Notebook on nanobody variants against the RecU Holliday junction resolvase

The target was the Holliday junction resolvase RecU from Clostridia, possibly one domain of it: MRTGQANRGRPLEELIERAFAGLPGVQLFRQVNVWVPLKGGKRGAFPARGAPVDFVGAVHGVPVALECKEVAKGERFPLNGSRLPEKEVQAMKSFEEAGGRSFLLVAFWEPGLLAVYPFGTVEAEIASGSRSLSVEKGKMLSLSGENGVPAFNSLNLVKLLVECKAGDFGPSNA
The starting nanobody, numbered sequentially along its chain, was: EVQLVESGGGVVQPGGSLRLSCVASRIIVGLLIMAWYRQTPGNQRDWLATISQDGGTNYADSVKGRFTVSRDNAKNTVYLQMNSLRPEDTALYYCRDYNNSYWGQGTLVTVSS

The two are predicted to dock like this:
């Protein structure tokens, strides 16, 4: 929870980390980059080390990798290399190929939604030529907390991570 | 199969109030994330308010403090209480089920001076 803080750091990553801390049967490790300043006429930094996804671990025996993104306004997440770098796509794909489950988690802050996309959904949207990923392509959790402080139900996210698969948009609702 | 039916629209003077209702069938609104939108001719639908399963709410800046989303689970109904209405609030108002991506047909609100 980040009551009173400006847009510093990665608020969704912090919410995820706090939400899963101490949950039985859940262990996620937050993957952070160590930034190294760039030389020459450019300002900025590049990662010196770290995984290309934000979290890896296990949820009730299921290996998971999570990539976290945020959208301040609107209901679409851009599918371009600036917002979803190829290295992150390949990392999620490789994790799936190794037998895990990869997810893209997108906070849509304005409407107060956390969208959960299995990697297969992301991959299919990219392959179809879509330029953005709509909130409707994911499974939704509320980010609407009391007093304007974002919060979500961690047990509902656990359920989605264990049960949700690419192309599996409604069997648990049937 | 799922139906969302909005009602409660009408003509009202500036400064007035209206309460919109969205009655759902074949879904349980208390288990879903529900939202209100509005649309003026020639424009995209604008998000106004969201109500979560746990009762948490979010509002667009344009309506914050004037509009209140709520629900009555016994009636399977979501409400939008609209106070201090302005002419720019004139629009077709829609109810939405975010979890299943269903929309209602809309109810017209006209705020005329």
All structures and binding effects described here were inferred by computation; none was observed in an experiment.

The first variant carried Gly56→Gln + Thr57→Asn, two neighbouring substitutions in CDR2, and it was a poorer predicted binder than the starting design, which served as the baseline. In the baseline, both residues only grazed Ser144, in a loop of the target. The model gave no reliable placement for the variant, so its new contacts could not be read. The larger side chain at 56 may have crowded this edge, but the pair could not be separated. The baseline was kept.

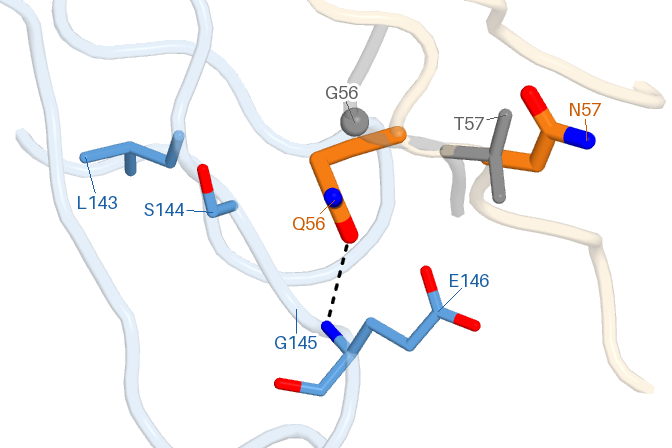
Gly56→Gln and Thr57→Asn near target residues Leu143, Ser144, Gly145 and Glu146, with the old side chains gray, the new ones orange and the target's residues blue. In every panel, a dashed line is a polar contact in that particular model; a bond that most other predictions lack is treated as absent in the text.

The next variant tested Asn58→Met, also in CDR2, and was predicted to weaken binding by a large margin. Asn58 had rested against the target's Pro111 and hydrogen-bonded to its Ser144. No dependable pose came back for the methionine version. A plausible reason is that methionine lacks the amide that let asparagine serve a polar partner and a proline together. The baseline was unchanged.

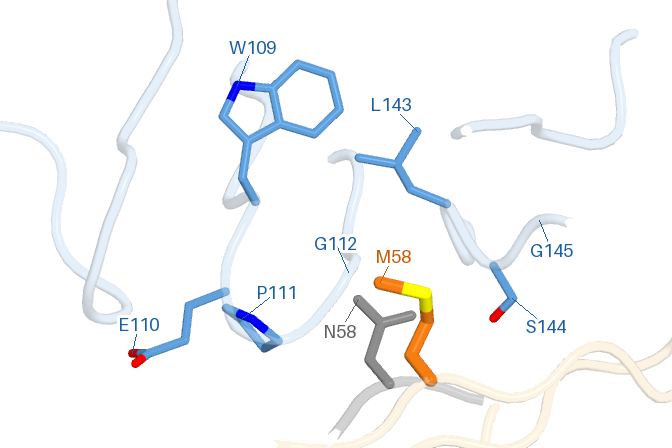
Asn58→Met beside target residues Trp109, Glu110, Pro111, Gly112, Leu143, Ser144 and Gly145.

Tyr98→Phe, in CDR3, removed a single hydroxyl group, and the variant scored below the baseline. Tyr98 had hydrogen-bonded to the target's Glu75 while lying against Glu75 and Leu113. Phenylalanine kept both of those neighbours and added Met140, but it lost the hydrogen bond. Elsewhere, the binder's Ser101 gained a hydrogen bond to Glu136, and Asn58 lost its own to Ser144. The likely cost was leaving the charged, polar Glu75 facing a ring with no hydroxyl. The substitution was not carried forward.

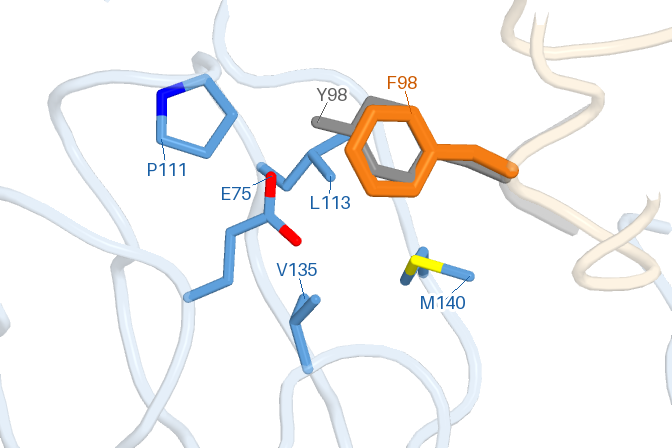
Tyr98→Phe with target residues Glu75, Pro111, Leu113, Val135 and Met140.

Thr57→Gly, in CDR2, left predicted binding about where it was. The threonine had made only slight contact with Ser144 of the target, and glycine made no lasting contact at all. The binder's Asp61 gained a salt bridge to the target's Lys73, though without a clear change in the outcome. Position 57 seemed to contribute little through its side chain. With no gain to keep, the baseline stayed the same.

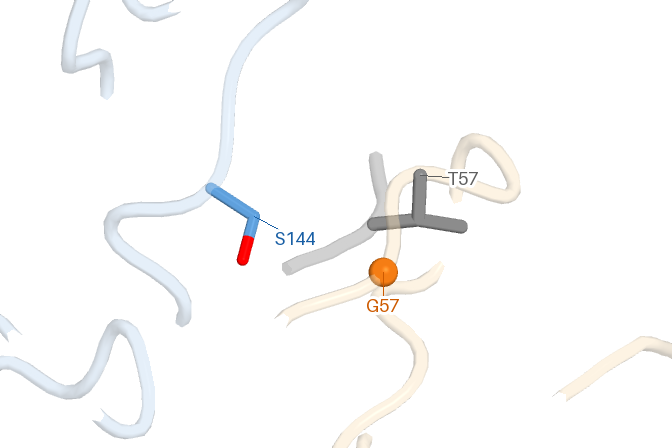
Thr57→Gly near target residue Ser144.

Ile33→Met + Thr50→Asn paired a CDR1 substitution with one in CDR2, and the variant scored far below the baseline. Ile33 had been nestled against the target's Leu113, Met140, Leu141 and Ser142, while the side chain of Thr50 hydrogen-bonded to the backbone of Pro111. The variant had no trustworthy pose. Either change might have been at fault: methionine is longer and more flexible than isoleucine, and asparagine is larger than threonine. The baseline was retained.

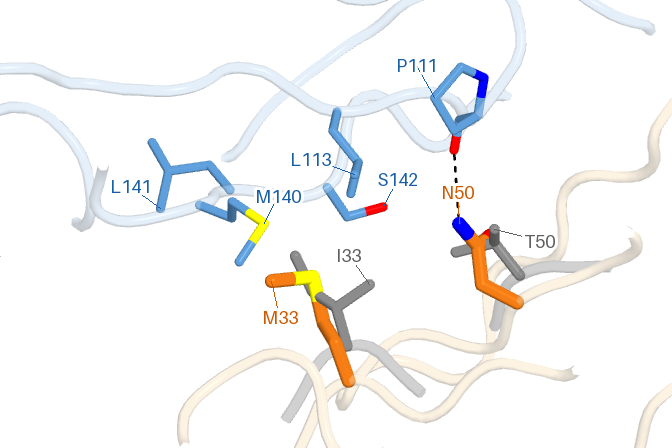
Ile33→Met and Thr50→Asn with target residues Pro111, Leu113, Met140, Leu141 and Ser142.

Asn100→Tyr, in CDR3, gave a large predicted gain over the baseline. Neither the asparagine nor the tyrosine held a steady contact with the target, so the benefit was not visible at the position itself. Elsewhere, the binder's Asp61 formed a salt bridge with Lys73, and Tyr98 came to rest against Met140, while Arg96 lost its salt bridge to Glu75. The aromatic ring may have helped indirectly by steadying the loop, but the contacts do not establish this. Tyr100 was carried forward in a new baseline.

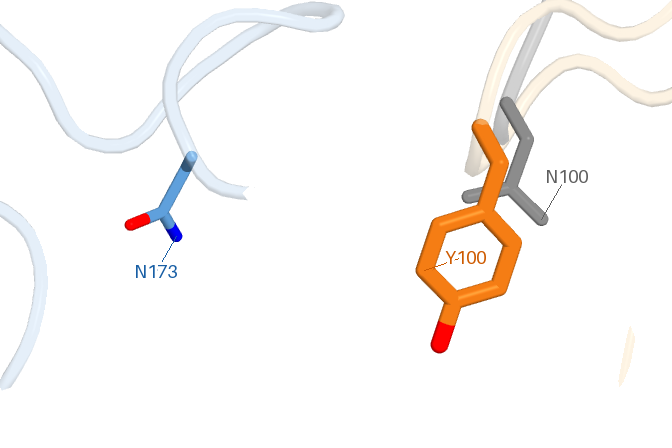
Asn100→Tyr in CDR3, drawn with target residue Asn173.

On that new baseline, Ser101→Asn, next door in CDR3, was a better predicted binder. Ser101 had only brushed Glu136, on a helix of the target, whereas Asn101 settled against it. Asparagine is larger than serine and still polar, which probably suits contact with a glutamate. The baseline now held both Tyr100 and Asn101.

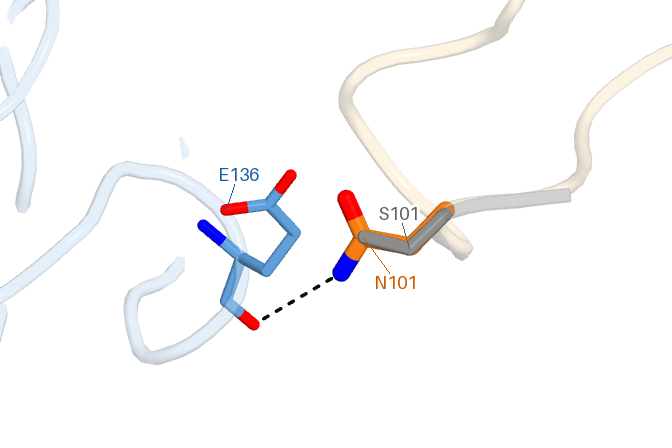
Ser101→Asn beside target residue Glu136.

Tyr98→Ser returned to the CDR3 tyrosine, this time removing the whole ring, and the variant was predicted to bind far more weakly. In the current baseline, Tyr98 hydrogen-bonded to the target's Glu75 and lay against Leu113, Val135 and Met140. The serine version had no confidently predicted pose. Serine keeps a hydroxyl but is too small to cover those hydrophobic neighbours, which probably explains the loss. Tyr98 remained in the baseline.

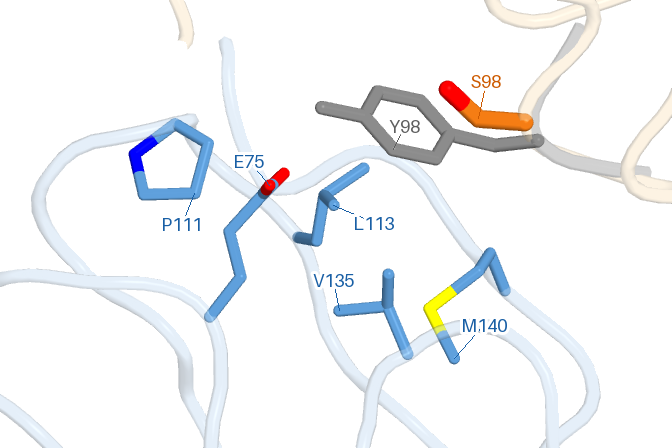
Tyr98→Ser, with the variant laid onto the earlier design's pose, and target residues Glu75, Pro111, Leu113, Val135 and Met140.

Gln53→Glu + Asp54→Ser changed two adjacent CDR2 residues, and together they scored above the baseline. Residue 53 touched the target's Ser142 lightly both before and after, and residue 54 did the same with Ser144. The pair moved a negative charge from position 54 to position 53, but the contacts do not show why that would help, or which substitution mattered. Both were carried forward, alongside Tyr100 and Asn101.

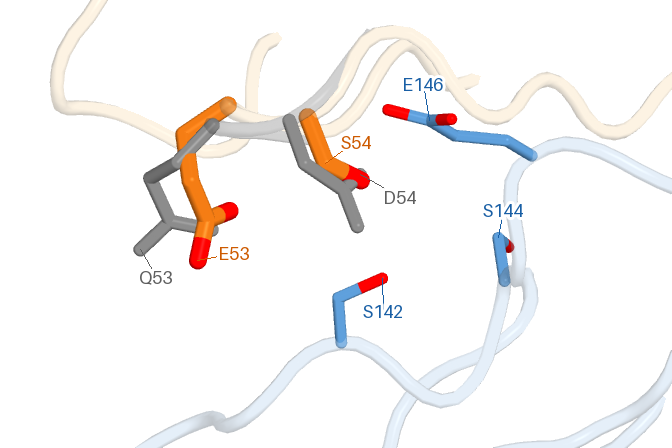
Gln53→Glu and Asp54→Ser near target residues Ser142, Ser144 and Glu146.

Tyr100→Asn put the original CDR3 residue back into the improved background, and the result was a predicted loss. Again, neither side chain held a lasting contact with the target. What disappeared lay nearby: Tyr98 no longer rested against Val135, nor Asn101 against Glu136. This fits an indirect role for the tyrosine in supporting its CDR3 neighbours, though that remains an inference. The baseline kept Tyr100.

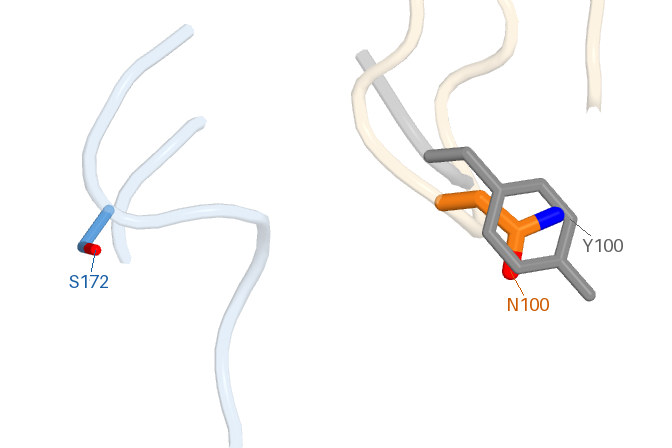
Tyr100→Asn in CDR3, drawn with target residue Ser172.

Ile33→Trp + Arg96→Phe joined a CDR1 substitution to one in CDR3, and the variant was a far poorer predicted binder. Ile33 still sat against Leu113, Met140, Leu141 and Ser142 of the target, while Arg96 made slight contact with Val135 and Glu136. The model could not place the variant with confidence. Tryptophan is much bulkier than isoleucine, and phenylalanine gives up arginine's positive charge near a glutamate; either could have hurt. The baseline did not change.

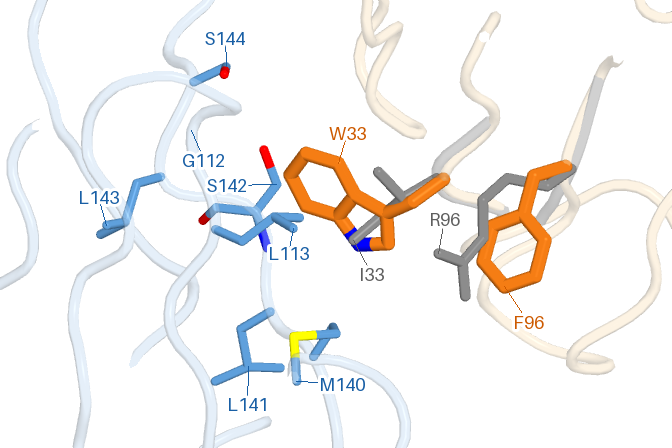
Ile33→Trp and Arg96→Phe, with the variant laid onto the earlier design's pose, and target residues Gly112, Leu113, Met140, Leu141, Ser142, Leu143 and Ser144.

Ile33→Val tested the CDR1 position alone with a slightly smaller hydrophobic residue, and the predicted loss was again large. Valine remained against Ser142 but lost the isoleucine's contacts with Leu113, Met140 and Leu141. Contacts in CDR3 went as well, between Tyr98 and Val135 and between Asn101 and Glu136. Valine was probably too short to fill the hydrophobic patch. Ile33 stayed in the baseline.

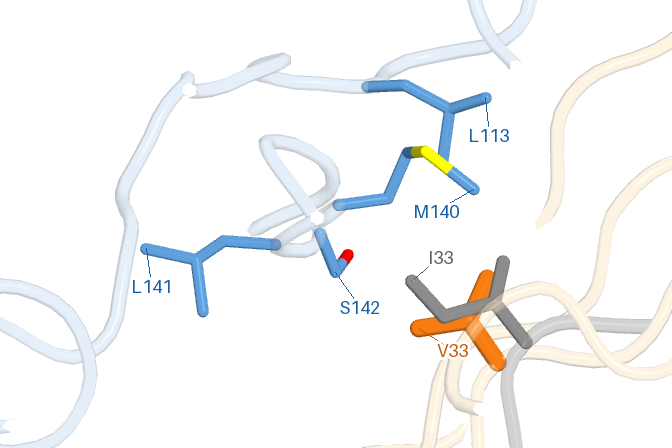
Ile33→Val with target residues Leu113, Met140, Leu141 and Ser142.

Ser52→Gly, in CDR2, scored level with the baseline, to within a small difference. The serine had lightly touched the target's Ser142 and Ser144; glycine kept only the touch on Ser142. Such a small side chain at the margin of the contact probably had little to lose. The substitution was not adopted.

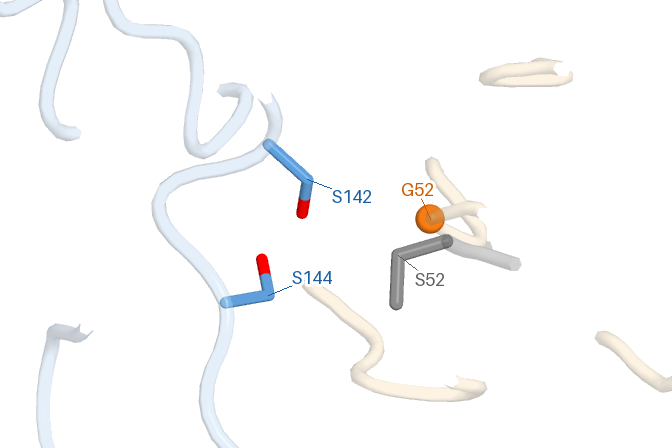
Ser52→Gly near target residues Ser142 and Ser144.

Gly56→Ile, in CDR2, was predicted to weaken binding. This happened even though the isoleucine lay against Ser144 and Gly145, where glycine had merely skimmed Ser144, and the binder's Tyr102 gained contact with Pro171. Asn101 lost its contact with Glu136. A bulky hydrophobic side chain was probably a poor match for this small, partly polar spot, so added contact did not bring a gain. Gly56 was kept.

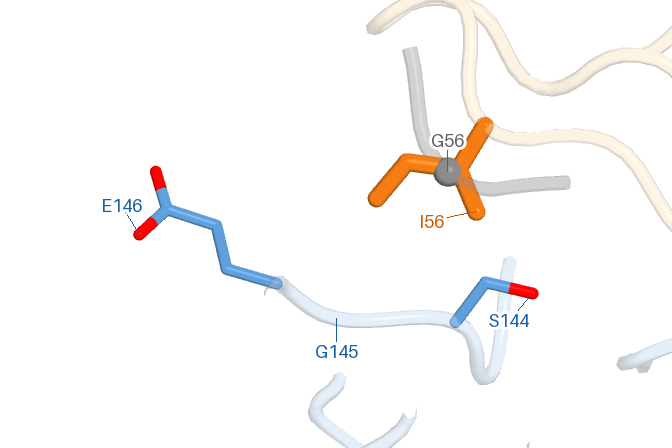
Gly56→Ile with target residues Ser144, Gly145 and Glu146.

Asn58→Tyr placed a large aromatic residue in CDR2, and the variant scored far below the baseline. Asn58 had touched Pro111 while its side chain hydrogen-bonded to Ser144 and to the backbone of Glu110. Tyrosine lay against Pro111, Gly112 and Leu143, and its side chain hydrogen-bonded to the backbone of Leu143. The binder's Glu53 also gained a hydrogen bond to Ser142. These new contacts evidently did not make up for the lost ones; the compact amide of asparagine seems to suit the site better. The baseline stood.

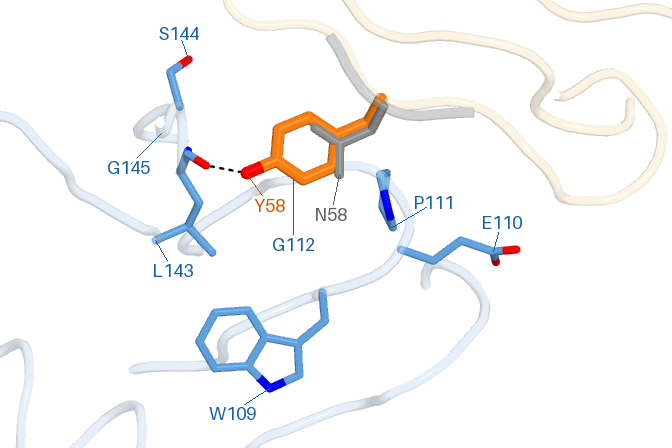
Asn58→Tyr beside target residues Trp109, Glu110, Pro111, Gly112, Leu143, Ser144 and Gly145.

Arg96→Asn, in CDR3, was expected to bind far more weakly than the baseline. Arg96 had made only light contact with Val135 and Glu136, and asparagine made no steady contact with the target. Losing a positive charge close to Glu136 is a likely contributor, though the drop was larger than such slight contacts would suggest. Arg96 was retained.

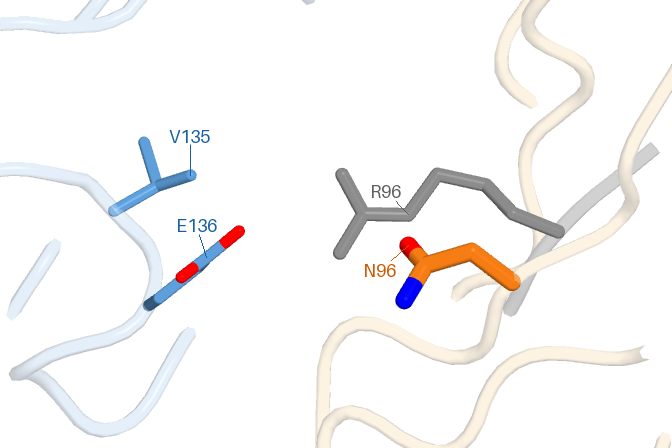
Arg96→Asn near target residues Val135 and Glu136.

The best design overall was therefore the baseline carrying Gln53→Glu, Asp54→Ser, Asn100→Tyr and Ser101→Asn, a far better predicted binder than the starting nanobody: EVQLVESGGGVVQPGGSLRLSCVASRIIVGLLIMAWYRQTPGNQRDWLATISESGGTNYADSVKGRFTVSRDNAKNTVYLQMNSLRPEDTALYYCRDYNYNYWGQGTLVTVSS

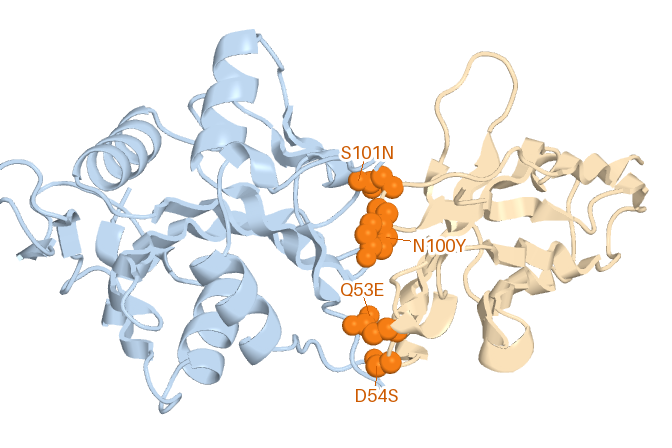
The whole final complex, with the target pale blue, the binder pale orange and the side chains that differ from the start shown as orange spheres.

Taken together, the predictions favor a binder that meets this face of RecU with a hydrophobic centre and polar or charged groups around it. At position 33 they favor isoleucine against Leu113, Met140 and Leu141; even valine fell far short. Position 98 needs both the ring and the hydroxyl of tyrosine, to cover the hydrophobic neighbours and reach Glu75. Position 58 favors asparagine, since neither methionine nor tyrosine replaced it. Position 96 favors arginine, whose positive charge suits the nearby glutamates, and 101 favors asparagine over serine against Glu136. Tyrosine at 100 is favored in both backgrounds tested, for reasons the contacts leave open. Glycine is the safer choice at 56, while the side chains at 52 and 57 appear to matter little. Glutamate at 53 and serine at 54 are supported only as a pair, and Thr50 was never tested alone. What to avoid is trimming or swapping the central isoleucine and tyrosine, removing the charge at 96, or assuming that the extra contacts of a larger side chain will bring a predicted gain.